# A Nanobody Against an Acetyltransferase: Side Chains at a Helical Site

The target was an acetyltransferase, or possibly one domain of it: MSEADKMCAGQYYNPDDKELVKMRVAARLLSEKFNRTSALKLKKRTRILKSLLGKCGKNIYIEPTFNCDYGSNIYIGKNFFANFGLIILDAAEVRIGDNCFIAPQVGIYTATHPIDEQERIQRICYAKPIYIGDSCWIGGHVTINPGVTLGNNVVVASGAVVTKSFGDNVIIAGNPAKIIRHIEPANSVSPAK

The starting binder was a nanobody (VHH) of 126 residues: QVQLVESGGGSVQAGGSLRLSCAASGNLENIIVAGWFRQAPGKEREGVAALWTFDGSAYYADSVKGRFTVSLDNAKNTVYLQMNSLKPEDTALYYCAASESISLYRRLDPEKVNYWGQGTQVTVSA

Predicted starting complex, target first:
Amino acid sequence: MSEADKMCAGQYYNPDDKELVKMRVAARLLSEKFNRTSALKLKKRTRILKSLLGKCGKNIYIEPTFNCDYGSNIYIGKNFFANFGLIILDAAEVRIGDNCFIAPQVGIYTATHPIDEQERIQRICYAKPIYIGDSCWIGGHVTINPGVTLGNNVVVASGAVVTKSFGDNVIIAGNPAKIIRHIEPANSVSPAK
Amino acid sequence: QVQLVESGGGSVQAGGSLRLSCAASGNLENIIVAGWFRQAPGKEREGVAALWTFDGSAYYADSVKGRFTVSLDNAKNTVYLQMNSLKPEDTALYYCAASESISLYRRLDPEKVNYWGQGTQVTVSA
């Protein structure tokens, strides 16, 4: 198996592999171009995001700076908004649903290292996918750790470190993040907006 | 706008070699991946090889690895496909492809292709 195949399979891989390095260079050339594109050139910003991301829906907006490892493992839905300083380490898949809002300085990290010292000093990596449902609001300076799944309508309070998965309709906060409130889903005769 | 024009197709016996060329013209500013697809009669179009335009590093489908080489001449804006040890199953219409999406490189997904050539026929007889 190539190192890229190992990475996609969630196995231990060497990030210094030549193919993986070049894939990150390709992504970096696009993110650098995005980050230097004038605020007056919104169509160009969107075109670069479409070239970088694995898939995106309509009506997306990301404030610079935006940085990621590969870009091609990032899938976002429609009506996505991210404020300044979003970082996505997408060695594994990152999938984000529709109508999500990301506050400034959020980190979404699929990549990690073994705790075992001998493995770690050999620069061994592995990655676990992150899934975020629809209608989520991620607060500023939030960290989302490898392998986390968030359901729909999840609010993550600013500064939280999300180390485990959570279901729908909750507000989570703290380090490690815990449920601090349940959100009543839209249960009237009118749909949520 | 990008135009891609293939040449070099033809007939050859099994074990033979051919070299395809794809001349690119127009605004190439946003093209980051170039490569080759093929379509045999009655089959879906499949990826053959792709390369990064920034340094020519290449990715190959398993069925052609070791036999085919894709390369780029930046001065001529031309992508080549050297096909060696040809087999009857390599018979297909070969298409040049160019993409603004980095996702084309490894996935060889035709939905990620922005510009197609018209195709050049390769026929390999037993």

Residues are numbered sequentially along each chain, not by an antibody scheme. Every structure and ranking here is a computed prediction, not a laboratory measurement.

The site centred on a helical stretch of the target, where M23, V25, A26, A27, L29 and L30 formed a nonpolar surface. Around it lay the target's acidic D5 and E19 and basic K22, K33 and R47. The nanobody covered the nonpolar surface with I32 from CDR1, W52 and F54 from CDR2, and I102 from CDR3. Each mutant was built on and compared with the baseline, the best design up to that point.

## 1. D55R

D55R, in CDR2, ranked far lower than the starting design. The aspartate had rested against target K22 and formed a salt bridge with it, whereas the mutant could not be placed reliably on the target. Arginine probably replaced an attraction with repulsion between two positive charges.

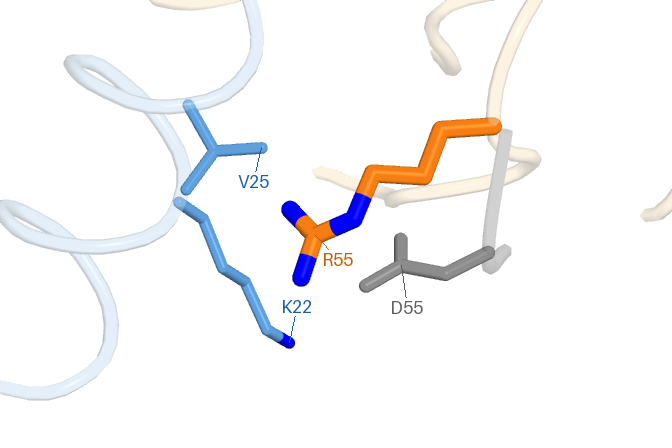
D55R beside target K22 and V25, with the old side chain in gray, the new one in orange and target residues in blue. Throughout, dashed lines are the polar contacts of just the one model drawn; the description keeps to bonds found in a majority of the models.

## 2. S57R

S57R, also in CDR2, ranked far below the baseline. Serine had touched target K22 and hydrogen-bonded to it, but with arginine no dependable binding arrangement emerged. A positive charge beside that lysine was again a plausible cause.

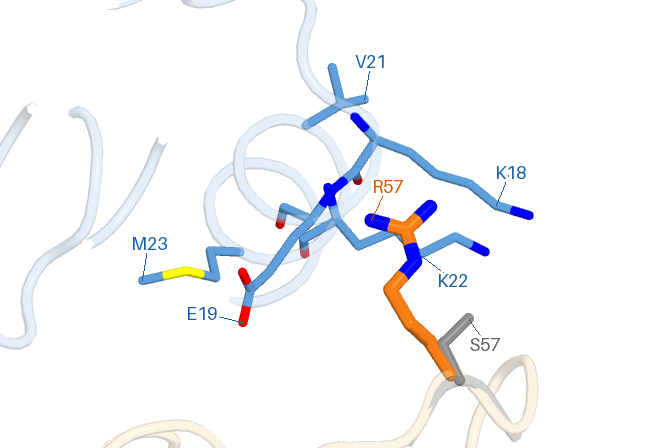
S57R, laid onto the earlier design's pose, near target K18, E19, V21, K22 and M23.

## 3. F54I+E100L

The double mutant F54I+E100L ranked much lower. Binder F54 had lain across target V25, A26 and L29, while E100 in CDR3 had made a salt bridge to target R47 and a backbone hydrogen bond to target S51. The mutant's placement was uncertain. Losing the aromatic ring, the negative charge or both could have been responsible.

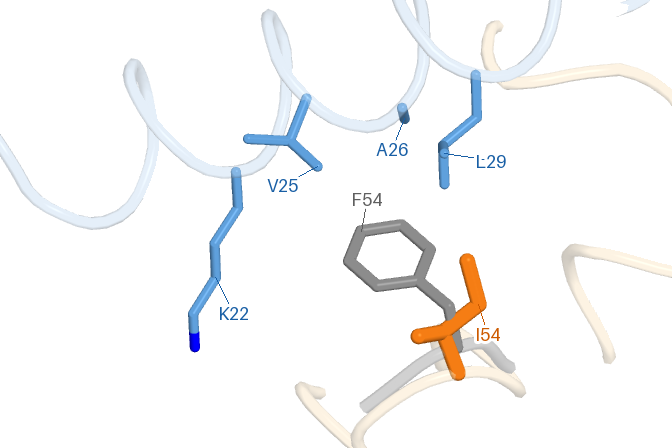
F54I with target K22, V25, A26 and L29.

## 4. R107S

R107S, in CDR3, ranked higher and became the baseline. Arginine had leaned on target S72 and hydrogen-bonded to its backbone and to target N73 and Y75. Serine made no persistent contact, and binder S57 also lost its hydrogen bond and packing with target K22. These losses do not explain the gain, although holding a long, flexible arginine in place may have cost more than its bonds returned.

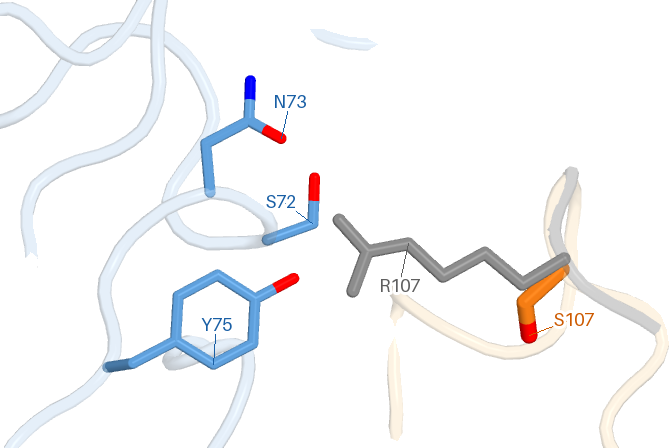
R107S with target S72, N73 and Y75.

## 5. I102H

With I102H in CDR3, the design ranked far lower. Isoleucine had nestled among target A26, A27, L30 and L52, its backbone hydrogen-bonded to that of target S51. Histidine instead touched target M23 and A26 and bonded to the backbone of target Y70, while binder D55 stopped packing against target K22. The polar ring apparently suited this nonpolar patch poorly.

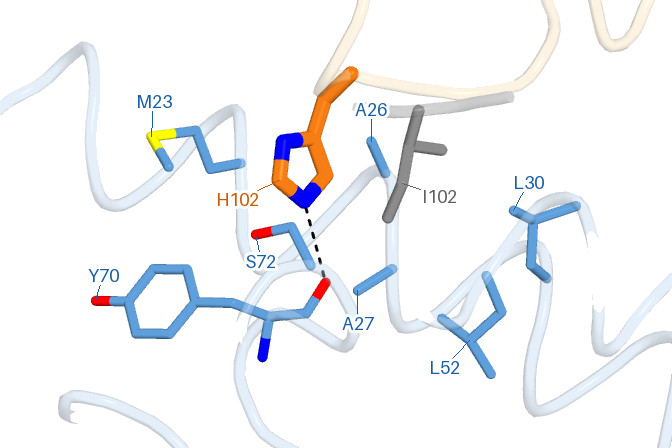
I102H among target M23, A26, A27, L30, L52, Y70 and S72.

## 6. S57I

A much lower rank followed S57I. Serine only grazed target K22 in this baseline, and isoleucine packed against it. Elsewhere, however, binder N30 lost its hydrogen bond to target K33, and binder I32 and F54 lost contact with target A26 and V25, respectively. A side chain branched so close to the backbone may have disturbed the seating of CDR2 and CDR1.

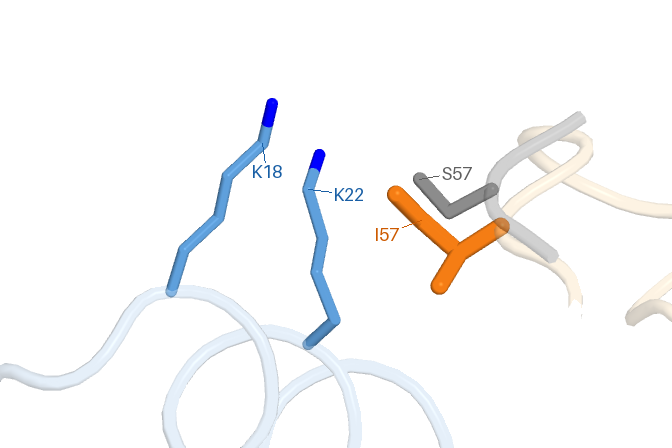
S57I beside target K18 and K22.

## 7. Y105K

Y105K, in CDR3, ranked far lower. Tyrosine had only brushed target E19, yet the lysine mutant had no convincing position on the target. So slight a contact does not account for the result, especially as lysine could in principle pair with glutamate. The ring may have helped to shape the loop.

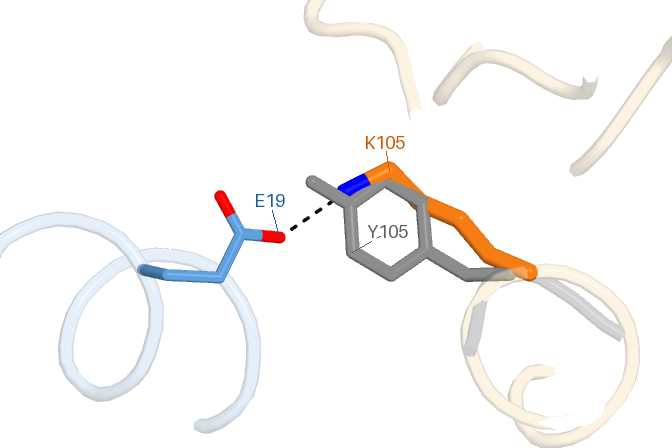
Y105K next to target E19.

## 8. E100H

E100H placed the design far lower than the baseline. Histidine kept the backbone hydrogen bond to target S51 but lost the salt bridge to target R47. Binder S57 regained its hydrogen bond and packing with target K22, which did not compensate. The result suggested that a negative charge facing R47 mattered, consistent with the earlier mutant containing E100L.

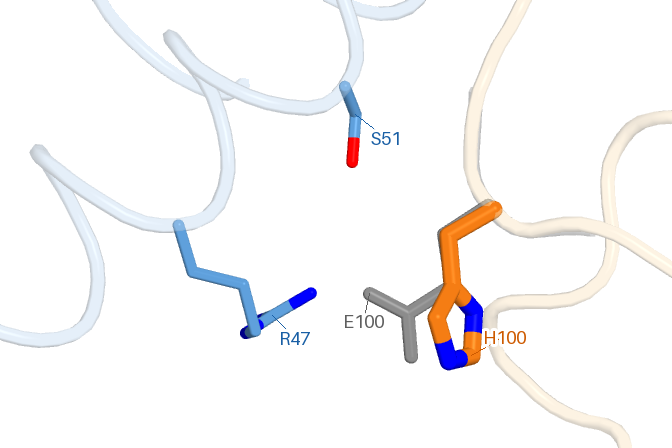
E100H with target R47 and S51.

## 9. S101G+Y115F

The paired CDR3 edits S101G+Y115F ranked much lower. Binder position 101 stayed in marginal contact with target S51, position 115 gave up a faint contact with target R47, and binder R106 no longer packed against target A4. These changes were small for so large a drop. Glycine's flexibility or the missing tyrosine hydroxyl might have loosened CDR3, but neither edit was tested alone.

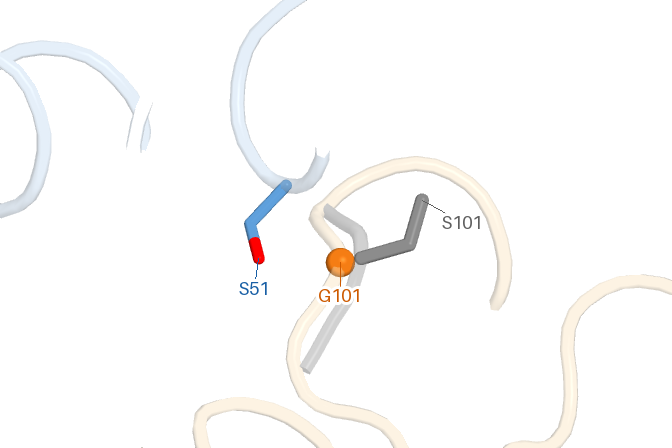
S101G beside target S51.

## 10. I102P

I102P ranked far lower. In place of isoleucine's fit against target A26, A27, L30 and L52, the prediction offered no trustworthy arrangement. Proline restricts the backbone and lacks an amide hydrogen, so it may have disrupted both the packing and the backbone pairing with target S51. Like histidine, it appeared to be a poor substitute for isoleucine's nonpolar shape.

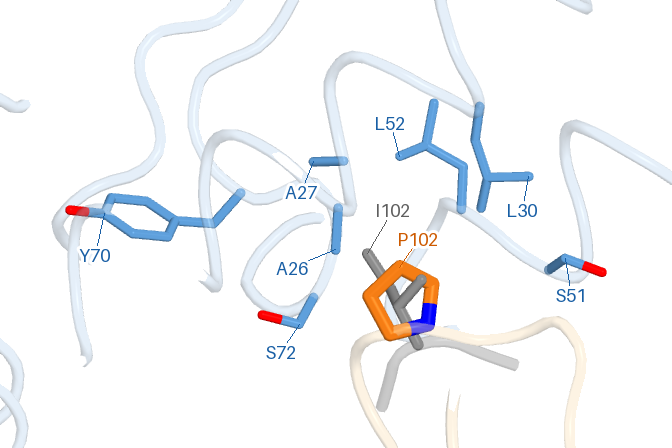
I102P among target A26, A27, L30, S51, L52, Y70 and S72.

## 11. W52F+F54Y

W52F+F54Y ranked higher, and both CDR2 edits joined R107S in the baseline. Binder F52 covered target M23 and A26, as tryptophan had. Binder Y54 kept the ring's contacts with target V25, A26 and L29 and added a hydrogen bond to the backbone of target K22.

Binder S57 also recovered its hydrogen bond to K22, while binder I32 and D55 lost packing against target A26 and K22, respectively. Adding a polar bond while preserving aromatic coverage plausibly helped, but the credit belonged to the pair.

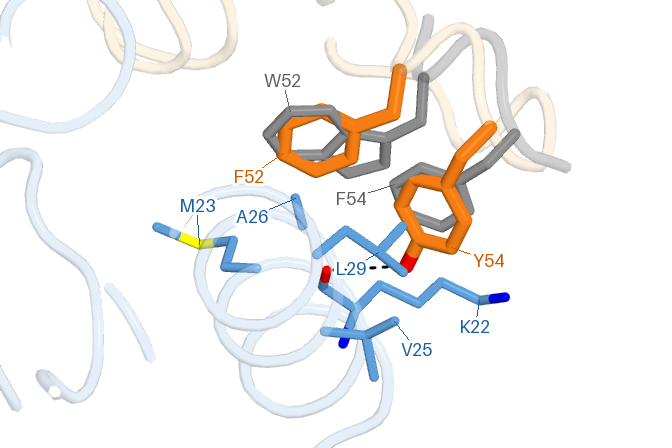
W52F+F54Y against target K22, M23, V25, A26 and L29.

## 12. E29D+R106K

E29D+R106K ranked lower than the new baseline. In CDR1, either acid at position 29 only skimmed target K33. In CDR3, lysine kept arginine's packing against target A4 and M23 and its salt bridge to target D5, but lost the bridge to target E19. Arginine's broad guanidinium group may span these acids better, though an effect of E29D could not be excluded.

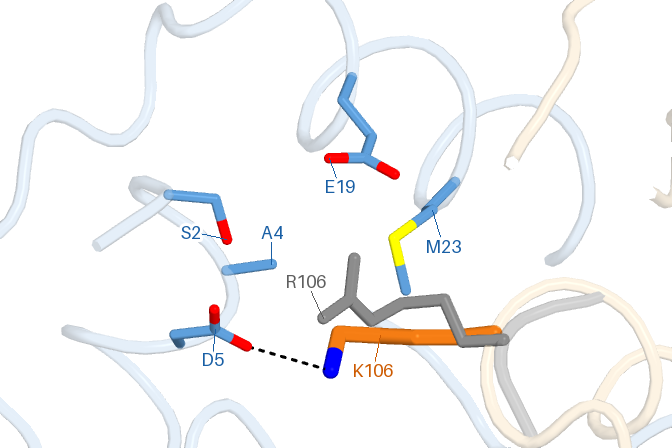
R106K with target S2, A4, D5, E19 and M23.

## 13. Y59L

The CDR2 edit Y59L gave a lower rank. Tyrosine had scarcely reached target E19, whereas leucine packed against target E19, K22 and M23, and the nanobody shifted. Binder F52 traded target M23 for L29. Binder Y54 lost target V25 and its bond to the K22 backbone, gaining target L30 and a hydrogen bond to K33. The new local packing seemingly came at the cost of a better position for the aromatic pair.

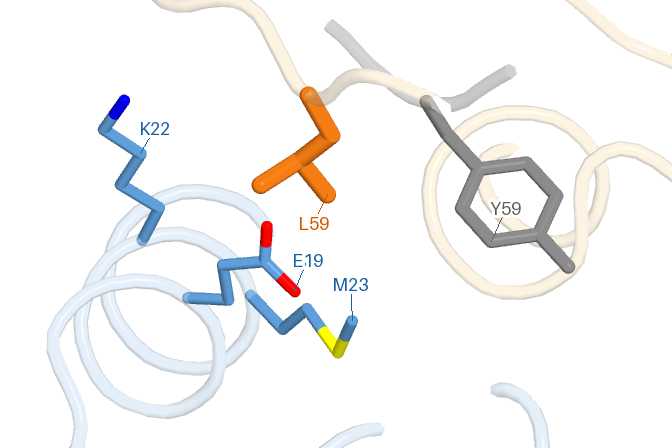
Y59L beside target E19, K22 and M23.

## 14. S57F

S57F ranked higher and was carried into the baseline. Phenylalanine gave up serine's hydrogen bond to target K22 but packed against target K18, E19 and K22. Binder Y105 also gained packing and a hydrogen bond with E19.

Charged side chains have nonpolar stems, and a flat, neutral ring may have fitted these better than positive arginine or branched isoleucine. Those edits were made on earlier baselines, however, so the neighbouring residues may also have mattered.

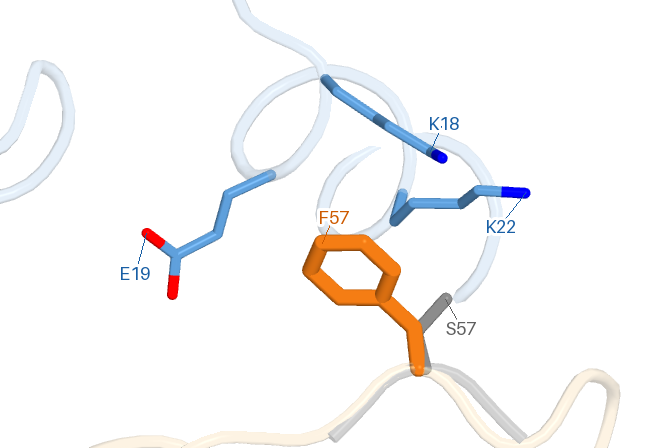
S57F against target K18, E19 and K22.

## 15. N30W

N30W, in CDR1, ranked about level with the baseline and was not kept. Asparagine by then lay against target R47, and tryptophan extended that contact to target K44 and I48. The added surface brought no clear benefit, perhaps because it lay at the rim of the site.

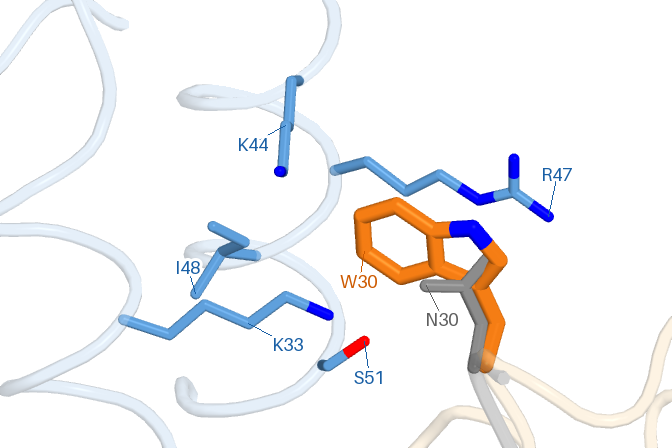
N30W near target K33, K44, R47, I48 and S51.

## The resulting design

The best design carried W52F+F54Y+S57F+R107S. It ranked far higher than the start, and its interface was predicted with confidence.

Its sequence was: QVQLVESGGGSVQAGGSLRLSCAASGNLENIIVAGWFRQAPGKEREGVAALFTYDGFAYYADSVKGRFTVSLDNAKNTVYLQMNSLKPEDTALYYCAASESISLYRSLDPEKVNYWGQGTQVTVSA

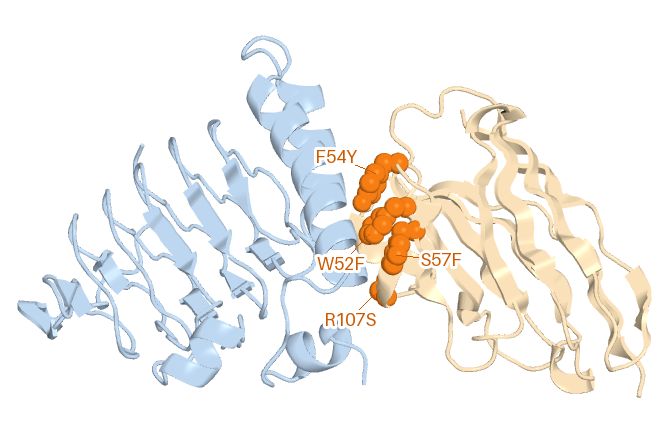
The whole final complex, with the target in pale blue, the binder in pale orange and the side chains that differ from the start as orange spheres.

## What the target asked of a binder

The predictions favored nonpolar coverage of the target's helical surface. Binder I102 fitted against target A26, A27, L30 and L52 while pairing with the backbone of target S51. In CDR2, phenylalanine at 52 and tyrosine at 54 were favored together, and phenylalanine at 57 extended the coverage to target K18 and E19.

Around this centre, they favored complementary charges: binder D55 facing target K22, binder E100 facing target R47, and binder R106 spanning target D5 and E19. In CDR3 they also preferred tyrosine to lysine at 105 and serine to arginine at 107.

They disfavored positive charge at binder positions 55 and 57, isoleucine at 57, leucine at 59, histidine or proline at 102, loss of the acid at 100, and the combination S101G+Y115F. Extra contacts alone did not ensure a higher rank. They appeared most useful when the central packing and the surrounding salt bridges stayed in place.